Mutating an antibody Fv against a DUF1820 family protein

The target is a DUF1820 family protein from Marinicella: MKTKSLYRINYITNADVYELYAQSVSSQDMLGFITLSDLLFEVNTQVVIDPVEERLKTEFEGVKTLHIPLHNVLKIEEVEQKQSCKIKALKAHNNITTLSPQPGTKP

The starting Fv, with its heavy and light chains each numbered sequentially, is: VH: EVQLVQSGAEVKKPGESLKISCKASGYTFTEYLIGWVRQMPGKGLEWMGIIDPYTSTTRYSPSFQGQVTISADKSISTAYLQWSSLKASDTAMYYCARSPLSKPAFDYWGQGTLVTVSS VL: DIQMTQSPSSLSASVGDRVTITCQASQDIIDYLNWYQQKPGKAPKLLIYDADSLQTGVPSRFSGSGSGTDFTLTISSLQPEDIATYYCQQSDGSPPWTFGQGTKVEIK

This is the structural model for those sequences.
Amino acid sequence: MKTKSLYRINYITNADVYELYAQSVSSQDMLGFITLSDLLFEVNTQVVIDPVEERLKTEFEGVKTLHIPLHNVLKIEEVEQKQSCKIKALKAHNNITTLSPQPGTKP
Amino acid sequence: EVQLVQSGAEVKKPGESLKISCKASGYTFTEYLIGWVRQMPGKGLEWMGIIDPYTSTTRYSPSFQGQVTISADKSISTAYLQWSSLKASDTAMYYCARSPLSKPAFDYWGQGTLVTVSS
Amino acid sequence: DIQMTQSPSSLSASVGDRVTITCQASQDIIDYLNWYQQKPGKAPKLLIYDADSLQTGVPSRFSGSGSGTDFTLTISSLQPEDIATYYCQQSDGSPPWTFGQGTKVEIK
């Protein structure tokens, strides 16, 4: 018996880090990509009240599947509960550390 | 140059309505959030609420929910803060400020609107 | 609501002194912590965002550090124009984006 999984994905797009939630993540649909399906932007029975998450919901309106180049994926976590989706500007750092994911970790 | 220009000081009596404005220029109005911050005389900053002018989505601090209305008119790049019935305890300085979505911080502030409510 | 507690409530220091102001969040806010300066009679001004990122046009004597629940604003060499009240603010995801109560800095 397997309940539906919930994933939290952090990835780089356009110098920002997006943190999204999806119920399906696959590496098998397109070579060199991670595929997200069933994106979640708040529970359907609630009014969306987080302005950033509402903007993301609008951005992904009509998106059935999202294919992210693997090299832009920072991490994928299987989680128990959805939290608000986030956008965070990528910090300007020297060299090697500029693409490392650091939500919740300070340099 | 990014500017947020607020409407002028107001002197009001309890029970009166009021709508103050915050006109944005120097950037694309719908790309940033607009927040309102209260500062009572001699006190600190209080986050009142925020609006996304693109979606018209608002969020209020619990202390201000039902007490004020935040709105925006994107055709004239202007945000508003509105009371239907002012109280003496609404006497304060009110600031508008903008926030990028990806850097949630108030990077530019209006000059403030002083609201005085007294009998 | 996430509560933000600043320490100290006020301080007095000499020109050239290193000044440290702390801010504590009631829950983990990662690095979603901003610092503002408000000079008497003026609107607040953003100094630091994302805990340690210096806003454009802010002098380099200002710096921020910390993560999780404990954050610090440092003025490496206090100048006369730094007389102000300093506020921290958390902006972790969903509003409200609460402010600390403020720290008044004076020159002695």

All structures and binding effects described here are computed predictions, not measurements.

The first candidate carries heavy T57D, which makes the Fv a poorer predicted binder than the parent sequence, meaning the best design so far. Heavy Thr57, in CDR-H2, rests against target Glu54, so aspartate plausibly brings like charges together. The variant has no reliable modelled pose to confirm this, and the mutation is dropped.

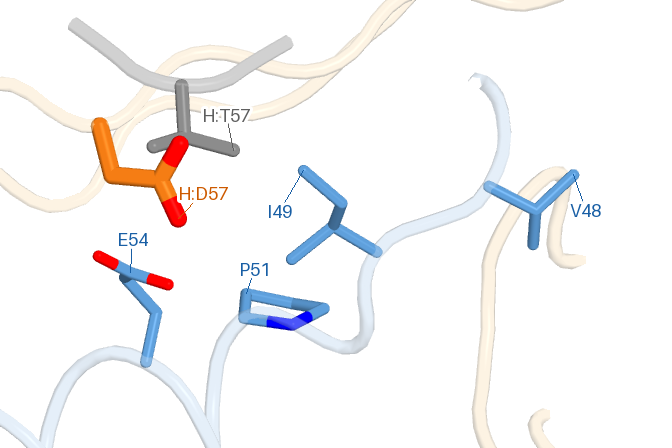
Heavy T57D near target Pro51 and Glu54, with the old side chain gray, the new one orange and target residues blue. Here and below, any dashes link polar atoms that lie close in one sampled model; the discussion ignores those that don't recur across predictions.

The variant with heavy D52T and Y54N, both in CDR-H2, shows poorer predicted binding and is set aside. In the parent sequence, heavy Asp52 forms a salt bridge with target Arg55 while heavy Tyr54 lies against the same arginine. The new contacts are uncertain, but removing both a countercharge and a broad ring probably leaves Arg55 poorly held.

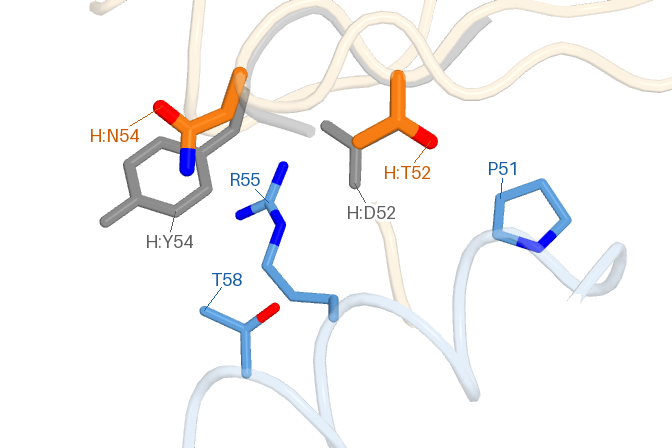
Heavy D52T and Y54N, laid onto the parent pose, with target Pro51, Arg55 and Thr58.

What heavy D52N and T57R produce is weaker predicted binding, so the parent sequence stands. Arginine might seem a good partner for target Glu54, but asparagine, though shaped like aspartate, gives up the charge that pairs with target Arg55. Without a dependable pose, neither idea can be checked.

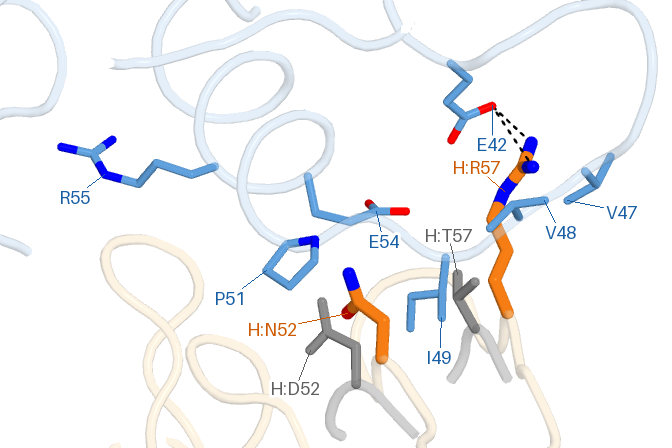
Heavy D52N and T57R with target Pro51, Glu54 and Arg55.

Relative to the parent sequence, heavy S102G with light P95M makes a roughly equivalent predicted binder, and neither mutation is kept. In CDR-H3, glycine loses the serine's packing against target Ile87, Lys88 and Ala89 but retains the backbone hydrogen bond to Ala89, which needs no side chain. In CDR-L3, methionine takes over the proline's contact with target Pro51. Contacts elsewhere with target Val52, Ser84 and Ala89 lapse at no evident net cost.

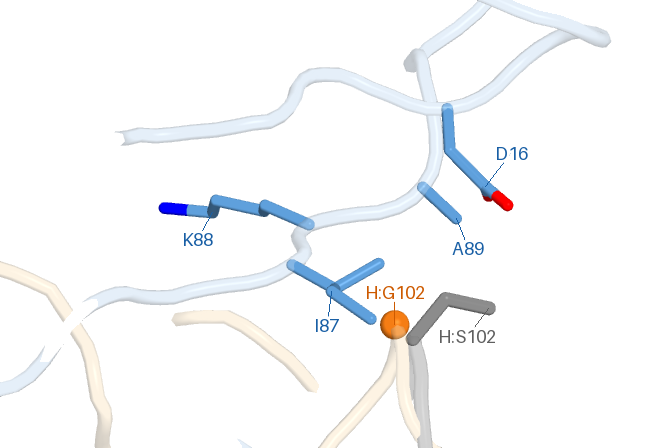
Heavy S102G with target Asp16, Ile87, Lys88 and Ala89.

The candidate with heavy L33S and D52P shows poorer predicted binding and is dropped. Heavy Leu33, in CDR-H1, only grazes target Pro51, whereas heavy Asp52 supplies the salt bridge to target Arg55. Proline cannot replace that charge and may also distort the loop, although the variant cannot be placed with enough certainty to tell.

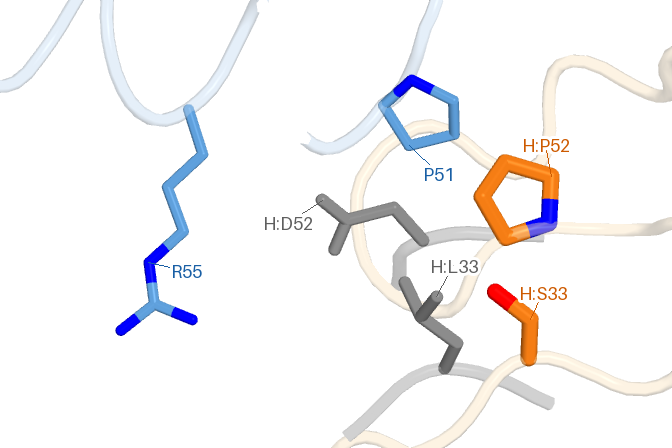
Heavy L33S and D52P with target Pro51 and Arg55.

Light S94H, in CDR-L3, produces essentially unaltered predicted binding. Histidine preserves the serine's hydrogen bond to target Ser84 and adds packing against target Val48. An extra contact need not bring a gain, and the parent sequence stays as it is.

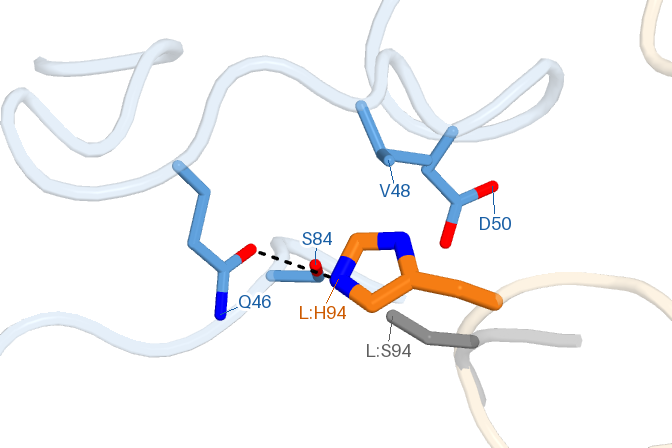
Light S94H with target Val48, Asp50 and Ser84.

Relative to the parent sequence, heavy S102D makes the Fv a better predicted binder, and it is carried forward. Aspartate keeps the serine's packing against the target strand at Ile87, Lys88 and Ala89, along with the backbone hydrogen bond to Ala89. It also reaches target Asp16, which adds packing but puts two negative charges close together, and heavy Leu101 loses touch with target Val52. These contacts do not fully explain the gain. Perhaps the added packing and the nearby positive charge of target Lys88 outweigh the repulsion.

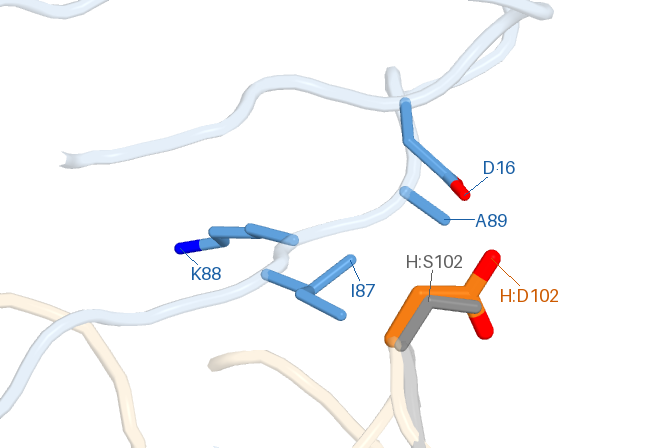
Heavy S102D with target Asp16, Ile87, Lys88 and Ala89.

The variant adding heavy E31D and Y54L shows better predicted binding, and both mutations join the parent sequence. Heavy Glu31, in CDR-H1, has no lasting contact with the target, while the shorter aspartate just brushes target Arg55. Leucine lies against that arginine as the tyrosine did, suggesting that a nonpolar side chain can serve here without an aromatic ring. Elsewhere, heavy Arg59 gains a salt bridge to target Asp50. The benefit may come partly from this indirect change, and it cannot be assigned to either mutation alone.

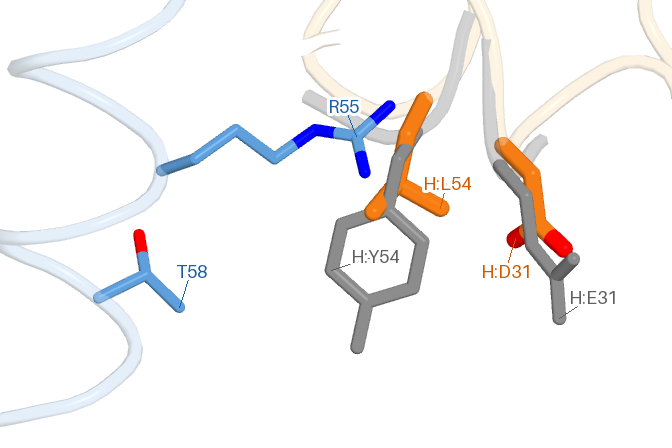
Heavy E31D and Y54L with target Arg55 and Thr58.

What heavy T57D produces in this updated background is much weaker predicted binding, and it is again discarded. Heavy Thr57 now sits against target Ile49 and Pro51, and no trustworthy pose emerges for the aspartate. This stretch of the target mixes nonpolar residues with the acidic Asp50 and Glu54. A reading that fits both aspartate results is that a carboxylate would have to shed water here with no positive partner to compensate.

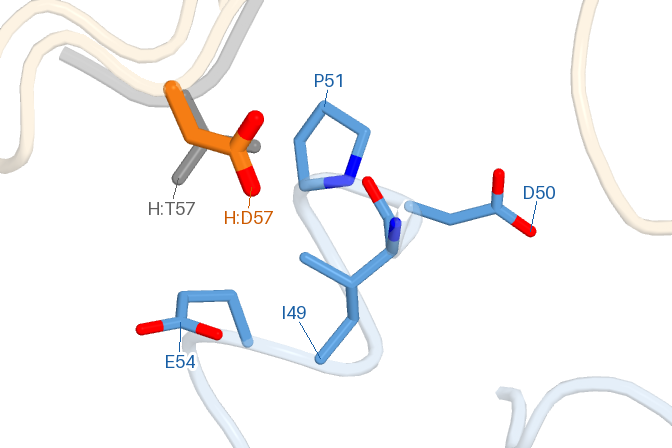
Heavy T57D, laid onto the parent pose, with target Ile49, Asp50, Pro51 and Glu54.

Light G93N together with P95A makes a better predicted binder than the parent sequence, and both CDR-L3 mutations are kept. Light Gly93 only skims target Asp50 and Lys86. Asparagine, whose amide can both donate and accept hydrogen bonds, bonds to both residues and packs against Asp50. It also bonds to the backbone of target Cys85, while its own backbone bonds to target Ser84. Alanine gives up the proline's faint contact with target Asp50, and light Ser94 loses its hydrogen bonds to target Asp50 and Ser84. The new polar network is a plausible source of the gain, but removing the proline may be what lets the loop form it.

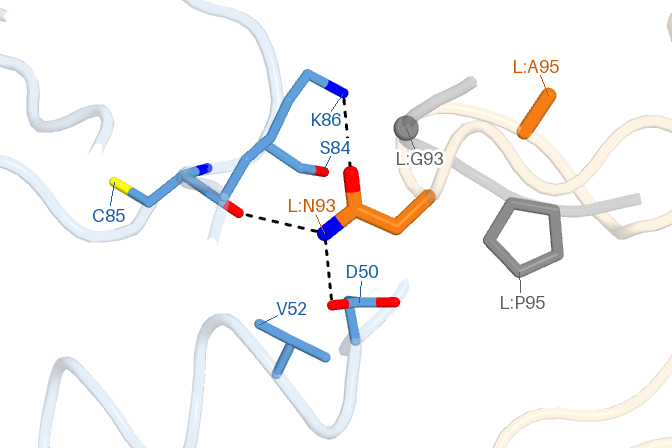
Light G93N and P95A with target Asp50, Ser84, Cys85 and Lys86.

The candidate with heavy D52W and D102E shows far poorer predicted binding and is dropped. Heavy Asp52 both packs against target Arg55 and pairs with its charge, and tryptophan puts a bulky neutral ring in its place. Glutamate keeps the charge of heavy Asp102 but is longer, which could fit badly between target Asp16 and the strand around Lys88. The binding geometry is unresolved, so either change or both could be responsible.

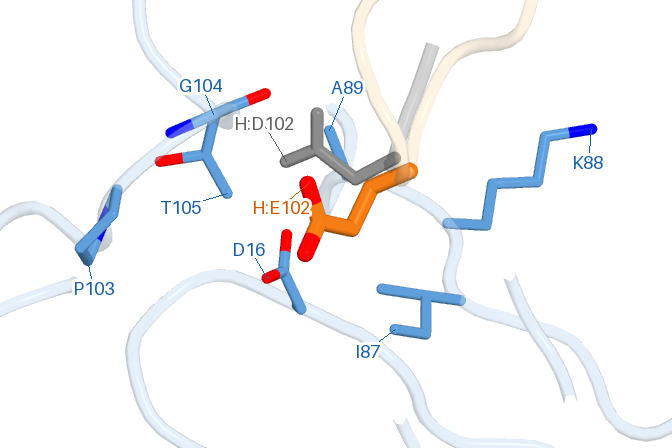
Heavy D102E, laid onto the parent pose, with target Asp16, Ile87, Lys88 and Ala89.

Heavy R59H and light D50E together produce much weaker predicted binding, and neither is kept. Heavy Arg59, in CDR-H2, lies along target Val48 and Pro51 and forms a salt bridge with target Asp50. The shorter, mostly neutral histidine retains only the Val48 contact. In CDR-L2, light Asp50 rests against target Lys91, whereas the glutamate meets target Lys88. Light Ser53 gains a hydrogen bond to target Lys91, but light Asp31 loses its salt bridge to that lysine, light Tyr32 leaves target Lys88, and light Asn93 loses its bond to target Lys86. The cost seems to be spread over both chains.

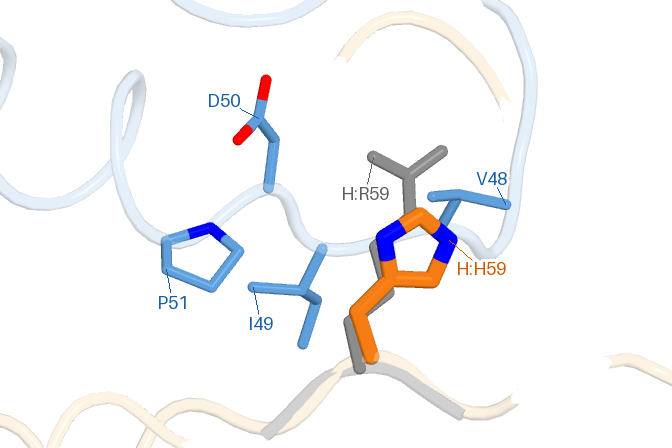
Heavy R59H with target Val48, Asp50 and Pro51.

Relative to the parent sequence, heavy D102K with K103E makes a poorer predicted binder, so this CDR-H3 charge swap is set aside. Lysine turns the like-charge encounter with target Asp16 into a salt bridge and still touches target Ile87. However, it loses the packing against target Lys88 and Ala89 and the backbone hydrogen bond to Ala89. Heavy Glu103 scarcely reaches Ala89, where heavy Lys103 packed. Heavy Asp52 and Thr57 pick up contacts with target Pro51 and Ile49, respectively, without rescuing the variant. The hold on the strand appears to be worth more than an attractive new charge pair.

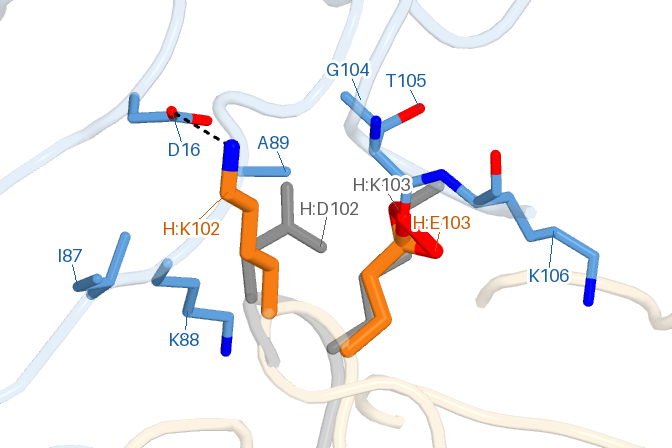
Heavy D102K and K103E with target Asp16, Ile87, Lys88 and Ala89.

The variant with heavy D52G and light D50K shows far poorer predicted binding and is discarded. Glycine removes the side chain that pairs with target Arg55, and lysine places a positive charge where light Asp50 lay against target Lys91. Both changes look electrostatically unfavorable, though there is no reliable pose in which to inspect them.

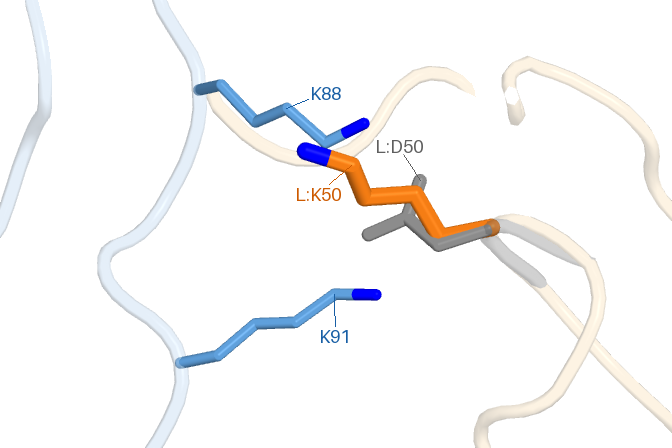
Light D50K, laid onto the parent pose, with target Lys88 and Lys91.

What heavy D31M and light D52W produce is much weaker predicted binding, leaving the parent sequence in place. Methionine brushes target Arg55 just as heavy Asp31 does. In CDR-L2, tryptophan exchanges the salt bridge between light Asp52 and target Lys91 for simple packing. That lost charge pair is the most visible explanation, but each mutation removes an acid near a basic target residue, and both may contribute.

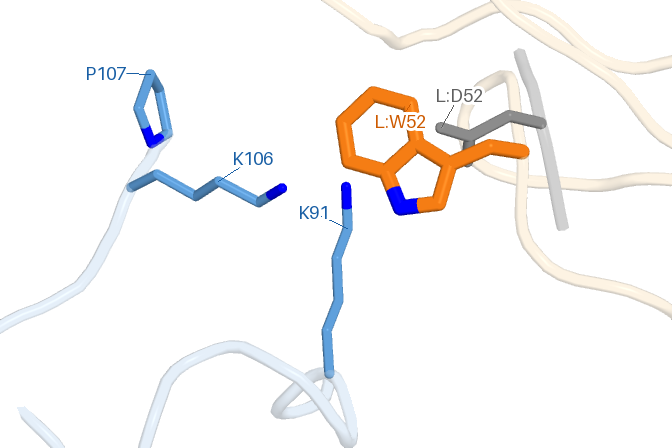
Light D52W with target Lys91, Lys106 and Pro107.

Heavy L54S with light D92S makes the Fv a far poorer predicted binder than the parent sequence, and the pair is dropped. Heavy Leu54 provides a nonpolar surface for target Arg55, and light Asp92, in CDR-L3, forms a salt bridge with target Lys86. The serines' contacts cannot be established, but a small neutral side chain is unlikely to fill either role.

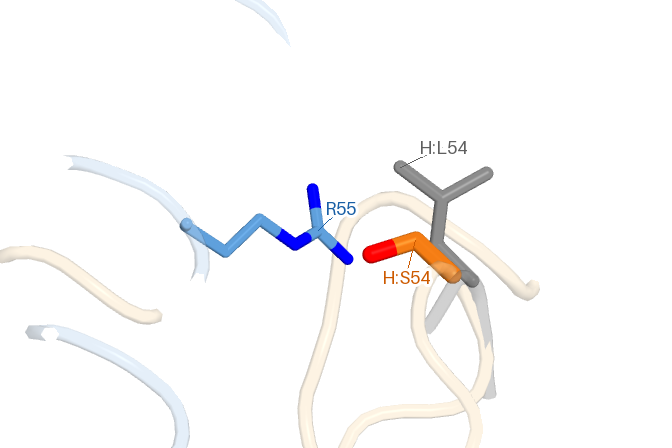
Heavy L54S, laid onto the parent pose, with target Arg55.

The light Y32H variant shows far poorer predicted binding and is not kept. Light Tyr32, in CDR-L1, lies against both target Lys86 and Lys88, while the smaller histidine reaches only Lys88. Light Asn93 also loses its hydrogen bond and packing with target Asp50, and heavy Leu33 comes away from target Pro51. Because this mutation stands alone, the loss can be traced to it. The tyrosine ring probably supports the long lysine side chains and helps keep neighboring contacts aligned.

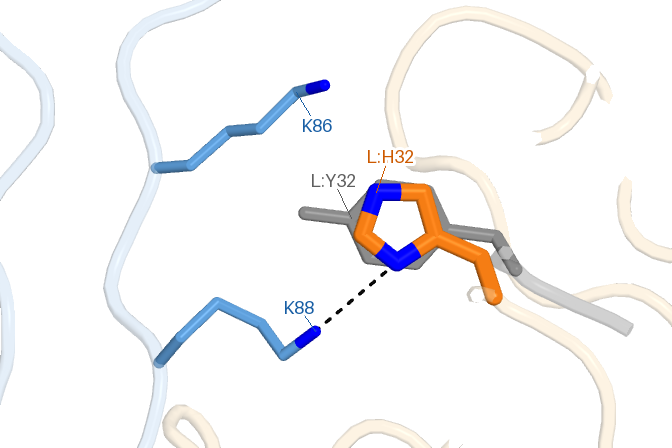
Light Y32H with target Lys86 and Lys88.

The best design overall carries heavy E31D, Y54L and S102D with light G93N and P95A. It is predicted to bind far better than the starting Fv, and its interface is modelled with moderate confidence. Its sequence is: VH: EVQLVQSGAEVKKPGESLKISCKASGYTFTDYLIGWVRQMPGKGLEWMGIIDPLTSTTRYSPSFQGQVTISADKSISTAYLQWSSLKASDTAMYYCARSPLDKPAFDYWGQGTLVTVSS VL: DIQMTQSPSSLSASVGDRVTITCQASQDIIDYLNWYQQKPGKAPKLLIYDADSLQTGVPSRFSGSGSGTDFTLTISSLQPEDIATYYCQQSDNSAPWTFGQGTKVEIK

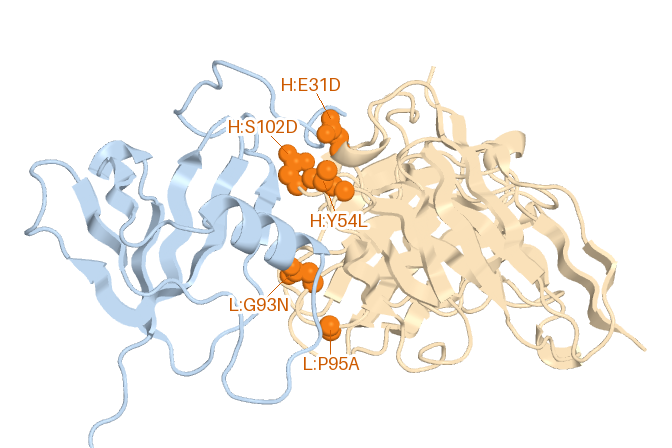
The final complex, with the target pale blue, the Fv pale orange and the side chains that differ from the start as orange spheres.

The predictions favor a binder that holds two regions of this target. Around the target helix bearing Pro51 and Arg55, they favor an aspartate at heavy 52 to pair with Arg55, a nonpolar side chain such as leucine at heavy 54 to lie against it, a small neutral threonine at heavy 57, and an arginine at heavy 59 to reach target Asp50. Along the lysine-rich stretch from target Lys86 to Lys91, they favor aspartates at light 31, 50, 52 and 92, a tyrosine at light 32, and an aspartate at heavy 102 that preserves the backbone hydrogen bond to target Ala89. An asparagine at light 93, tested only alongside alanine at light 95, links the two regions through hydrogen bonds.

The clearest things to avoid, from single mutations, are aspartate at heavy 57 and histidine at light 32. Paired mutations argue less directly against replacing heavy Asp52 or Arg59, removing or reversing the negative charges that face the target's lysines, and trading the CDR-H3 backbone hydrogen bond for a salt bridge to target Asp16.